# A nanobody against a bacterial response regulator receiver domain

Target sequence: MRKKEDKKRILIVDDDPAILDALRIVLEMEGYEVITLSSTDKIYKEVRSRKPSLILLDIWLPGGIDGTEVTRFIKAQEDLSHISVILISAVSNIRKMFKNSHADDFLAKPFDIDDVIEKANKYL

Starting nanobody: QVQLVESGGGLVQPGGSLRLSCAASGSSISSYYVGWYRQAPGEQRESVASMDFDGRTYYADSVKGRFTISRDNAKNTVALQMNSLKPEDTAVYYCHAFGEEDGELLHYWGQGTQVTVSS

The site on this receiver domain spans a helix bearing target Glu69, Arg72 and Phe73, the nearby Asp66 and His102, and the stretch from Thr40 to Lys45. The binder meets it with framework residues and its complementarity-determining regions (CDRs). Numbering is sequential along each chain and follows no antibody scheme.

All structures and binding outcomes here are computed, not measured. Each step is compared with the working design, the best so far.

## CDR2 and the charged side of CDR3

Step 1 makes p.Phe53Met in CDR2, where the phenylalanine has no steady target contact. The replacement is predicted to be tolerated, with no clear change, and is not kept. Methionine only grazes target Gln77, apparently too little to matter.

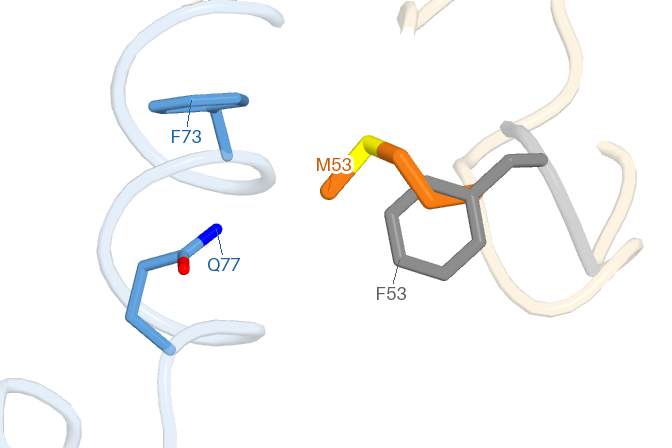
Replacement p.Phe53Met near target Phe73 and Gln77, with the old side chain gray, the new one orange and target residues blue. Only one of the repeated predictions is pictured each time, with dashes for its possible hydrogen bonds; the description keeps to bonds found in a majority of the models.

Step 2, p.Glu104Asp, shortens a CDR3 side chain that forms salt bridges with target Lys42 and Lys45 but lies near the like-charged Asp41. The result is a predicted gain, and Asp104 enters the working design. It keeps the bridges, packs against Lys42 and no longer crowds Asp41, so the shorter reach probably preserves attraction while easing repulsion.

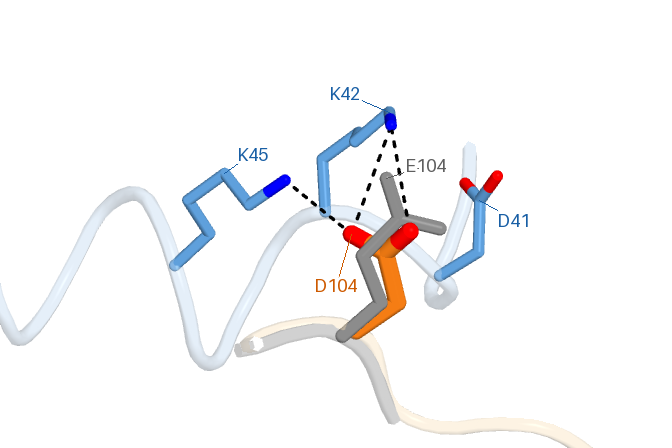
Replacement p.Glu104Asp beside target Asp41, Lys42 and Lys45.

Step 3 combines p.Tyr58Phe and p.Asp104Tyr. Binder Tyr58 rests on target Arg72 and His102, while Asp104 pairs with the lysines. A large predicted loss follows, and both are dropped. Phe58 retains only Arg72; Tyr104 packs on the lysines and hydrogen-bonds to Lys45 but cannot form salt bridges. Either replacement could be responsible.

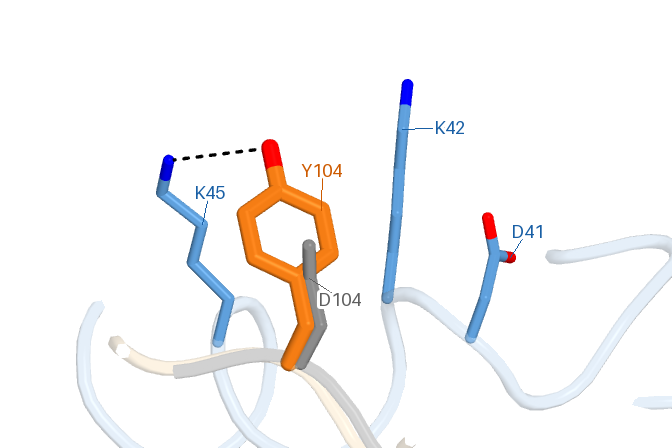
Replacement p.Asp104Tyr beside target Asp41, Lys42 and Lys45.

Step 4 introduces p.Ser50Lys, at a CDR2 serine that brushes target Glu69 and Arg72. This is predicted to be damaging, so serine stays. Lysine forms salt bridges with target Asp66 and Glu69, but approaches the positive Arg72, and framework Tyr37 and Ser47 lose their hold on Asp66. The new bridges seem to cost more than they supply.

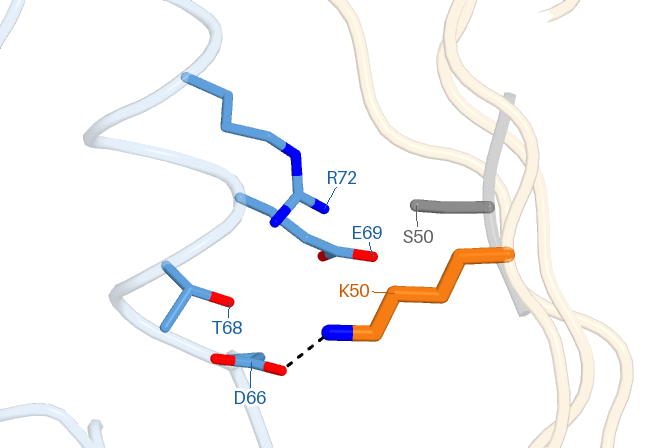
Replacement p.Ser50Lys among target Asp66, Thr68, Glu69 and Arg72.

## CDR3 around target Phe73

In step 5, p.Glu100Leu changes a residue lying against target Tyr44. Leucine is predicted to be advantageous and is carried forward. It touches both Tyr44 and Phe73, an aromatic surface that plausibly suits a hydrocarbon better than a carboxylate. The backbone hydrogen bond to target Lys45 also passes from binder Gly103 to Asp102.

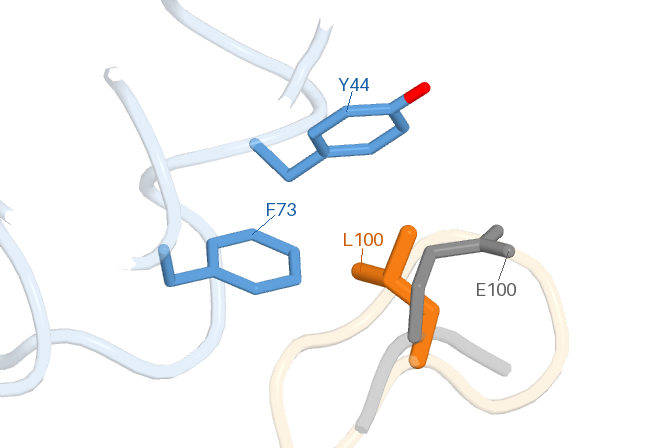
Replacement p.Glu100Leu beside target Tyr44 and Phe73.

Step 6 tries p.Phe98Leu, where the ring packs against target Glu69 and Phe73. The predicted loss is large, and Phe98 remains. Leucine keeps Phe73 but misses Glu69, although binder Tyr33 picks up Glu69 and Arg72. A short, branched side chain may be unable to span this patch.

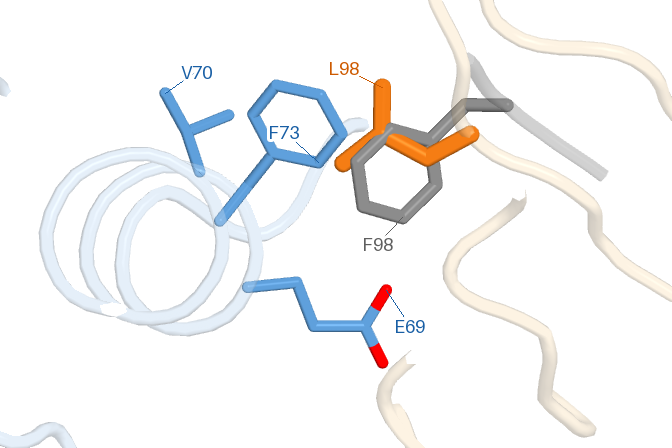
Replacement p.Phe98Leu near target Glu69, Val70 and Phe73.

## CDR2 along the target helix

Step 7 pairs p.Thr57Ala with p.Tyr58Ala. The threonine has no steady contact, whereas the tyrosine lies on target Arg72 and His102. Together they give a predicted loss and are set aside. Both alanines merely skim Arg72, binder Tyr37 loses its hydrogen bonds, and Phe98 leaves target Glu69, suggesting that the disturbance spreads.

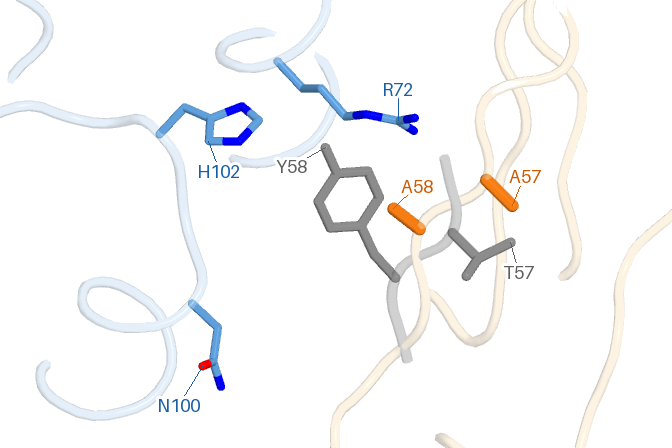
Replacements p.Thr57Ala and p.Tyr58Ala near target Arg72, Asn100 and His102.

Step 8 makes p.Tyr58Ala alone, removing the same ring from target Arg72 and His102. It is predicted to be strongly damaging and is discarded. Alanine has no lasting contact, and a new hydrogen bond from binder Ser50 to Arg72 does not compensate. The ring's broad surface therefore appears important. The contacts do not clearly explain why the preceding pair fares less badly.

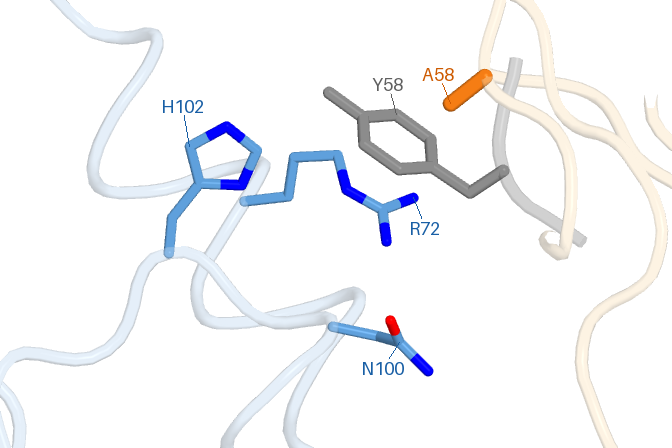
Replacement p.Tyr58Ala near target Arg72, Asn100 and His102.

Step 9 revisits p.Phe53Met together with p.Asp54Asn; neither old residue touches the target steadily. The pair yields a predicted gain, and both join the working design. Met53 packs on target Phe73, Asn54 grazes Ala76, and binder Tyr33 moves from Phe73 to Glu69 and Arg72, hydrogen-bonding to the arginine. Methionine alone made no clear difference in step 1, but the surrounding design has since changed, so neither replacement can take sole credit.

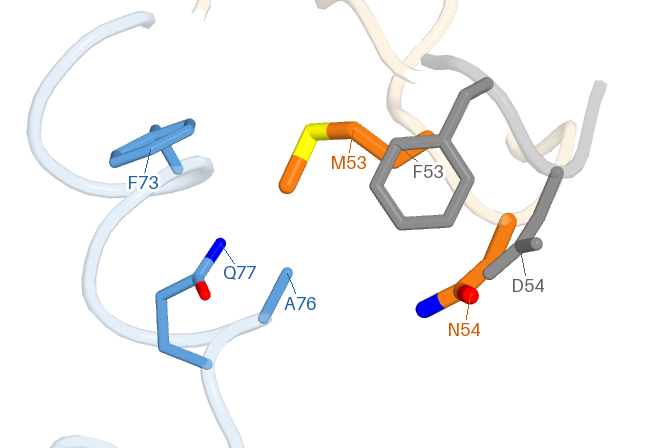
Replacements p.Phe53Met and p.Asp54Asn near target Phe73, Ala76 and Gln77.

## The nonpolar contacts of CDR3 and CDR2

Step 10 is p.Leu105His. This CDR3 leucine nestles among target Thr40, Asp41, Ile43 and Phe73, with a backbone hydrogen bond to Asp41. A large predicted loss leaves it in place. Histidine barely reaches Asp41, and binder Asp102 and Asp104 lose their bonds to target Lys45. A polar ring probably fits this niche poorly, unsettling the neighboring loop.

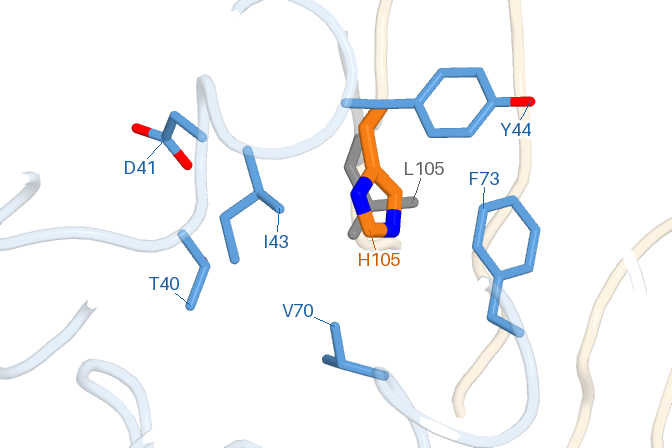
Replacement p.Leu105His near target Thr40, Asp41, Ile43 and Phe73.

Step 11 joins p.Tyr58Ser, at the contact with target Arg72 and His102, to p.Leu100Phe, at the contact with Tyr44 and Phe73. The combination is predicted to be severely damaging and goes no further. The modelled binder adopts a different pose, with Ser58 on target Met29 and Phe100 on Ala22, Phe111 and Ile113. Losing Tyr58 could suffice, so this says little about phenylalanine at position 100.

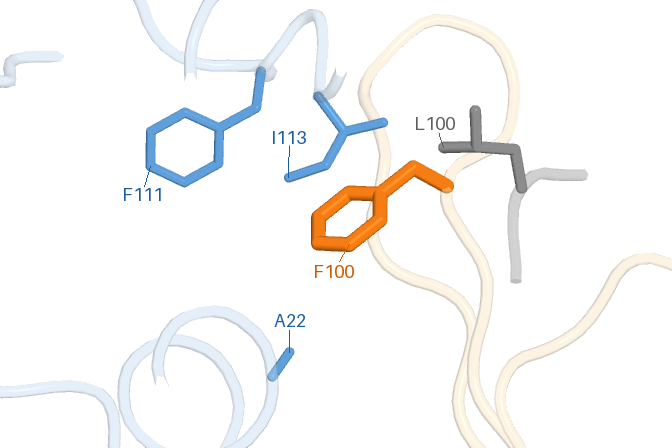
Replacement p.Leu100Phe with target Ala22, Phe111 and Ile113.

In step 12, p.Phe98Asn accompanies p.Leu105His. The old residues share target Phe73, with Phe98 also touching Glu69 and Leu105 the Thr40 to Ile43 stretch. Here the predicted loss is large, and neither is retained. No reliable binding arrangement emerges. Histidine was already costly alone, so the effect of asparagine is unresolved.

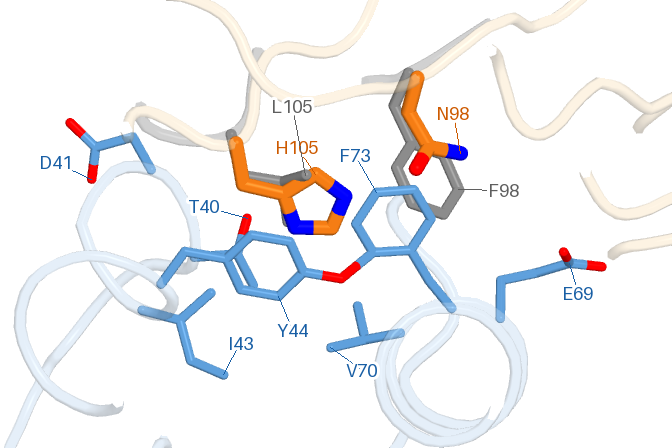
Replacements p.Phe98Asn and p.Leu105His near target Asp41, Ile43, Glu69 and Phe73.

## Near target His102 and Lys45

Step 13 makes p.Arg56Lys in CDR2, where arginine lightly touches target His102. Predicted binding is essentially unchanged, and Arg56 stays. Lysine offers the same charge and the same glancing contact, which probably explains the similarity.

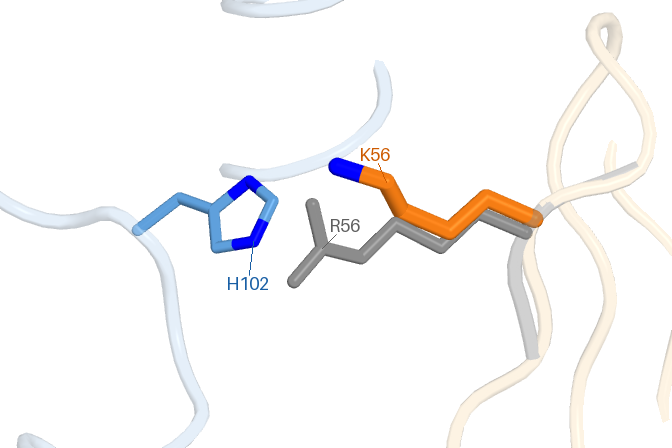
Replacement p.Arg56Lys beside target His102.

Step 14, p.Asp102Glu, lengthens a CDR3 residue whose backbone hydrogen-bonds to target Lys45. Glutamate is predicted to be tolerated without benefit and is not adopted. The bond persists, as is reasonable for one that does not use the binder's side chain.

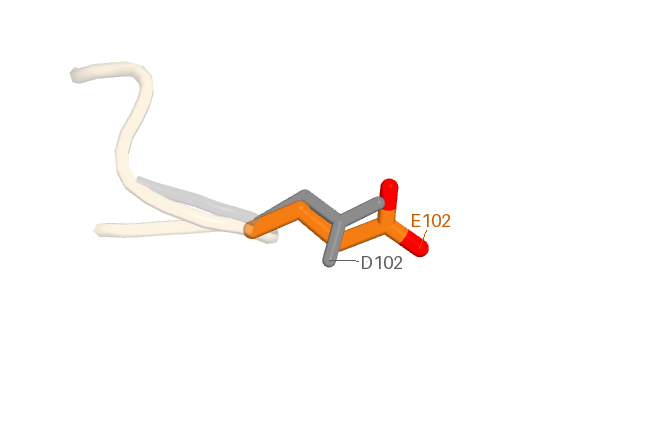
Replacement p.Asp102Glu, with no target residue near enough to draw.

Step 15 combines p.Arg56Thr and p.Tyr58Thr, changing a light touch on target His102 and the ring against Arg72 and His102. This brings a predicted loss, so the working design stands. Thr56 has no steady partner, Thr58 keeps only Arg72, and binder Tyr33 returns from Glu69 and Arg72 to Phe73. Ring removal is a plausible cause, though it is not isolated here.

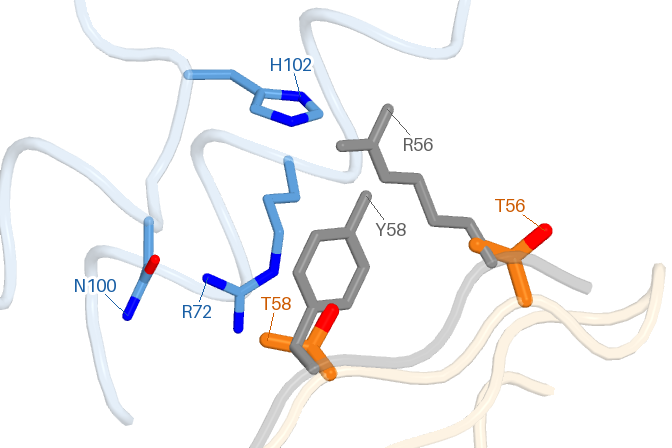
Replacements p.Arg56Thr and p.Tyr58Thr near target Arg72, Asn100 and His102.

## CDR3 beside target Val70 and Phe73

Step 16 tests p.Phe98Met at the ring spanning target Glu69 and Phe73. It is predicted to be tolerated, with no clear advantage, so Phe98 is retained. Methionine preserves both contacts and adds Val70, while binder Trp109 meets target Ile65. Set against leucine in step 6, this suggests that reach matters more than aromaticity.

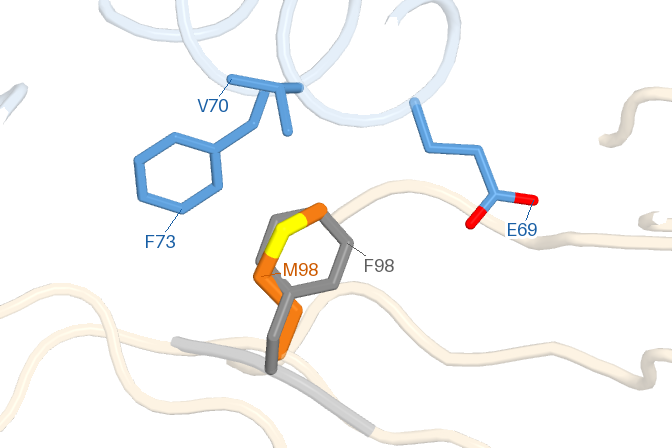
Replacement p.Phe98Met near target Glu69, Val70 and Phe73.

Step 17 introduces p.Leu105Arg at the leucine held by target Thr40, Asp41, Ile43 and Phe73. Arginine is predicted to be highly damaging and is not kept. It finds no stable partner, even with Asp41 in the area, and binder Asp102 loses its bond to target Lys45. As with histidine, the niche seems to disfavor a larger, polar group.

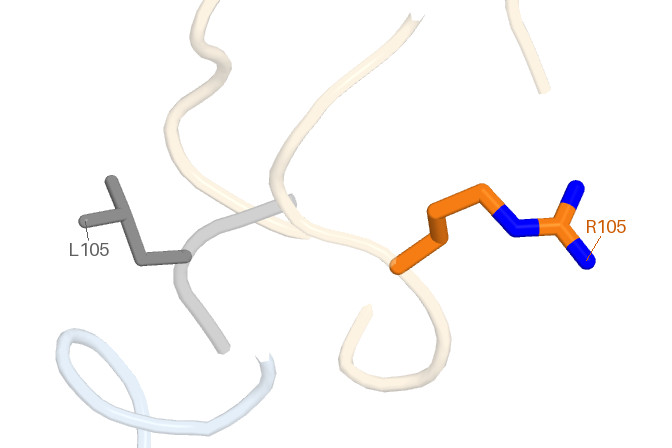
Replacement p.Leu105Arg, shown without target residues.

## What the target wants from a binder

The best design, from step 9, carries p.Phe53Met, p.Asp54Asn, p.Glu100Leu and p.Glu104Asp. It shows a large predicted gain over the start, with a confidently modelled interface.

Final nanobody: QVQLVESGGGLVQPGGSLRLSCAASGSSISSYYVGWYRQAPGEQRESVASMDMNGRTYYADSVKGRFTISRDNAKNTVALQMNSLKPEDTAVYYCHAFGLEDGDLLHYWGQGTQVTVSS

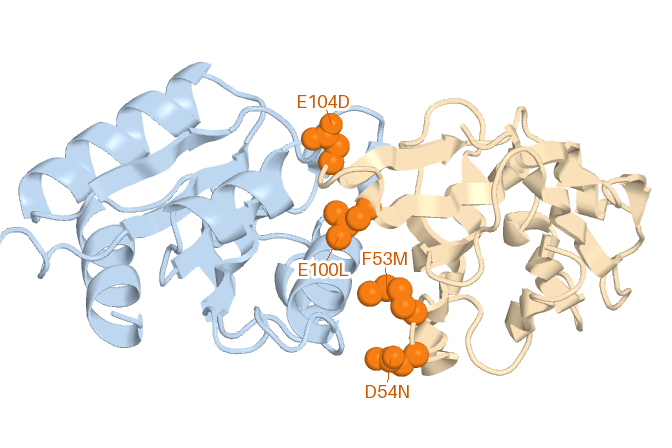
The final complex, with the target pale blue, the binder pale orange and side chains that differ from the start as orange spheres.

The predictions favor nonpolar packing around target Phe73: leucine at binder positions 100 and 105, and a far-reaching phenylalanine or methionine at 98. They also favor Tyr58 against target Arg72 and His102, and a short acidic side chain at binder position 104 for target Lys42 and Lys45. Met53 and Asn54 are supported as a pair, while binder positions 56 and 102 accept conservative changes.

Framework Tyr37 and Ser47 hold target Asp66 and Glu69 in the final model, though neither is replaced in any step. The predictions argue against disturbing them with lysine at binder position 50, and against shrinking Tyr58, putting leucine at 98, or placing histidine or arginine at 105.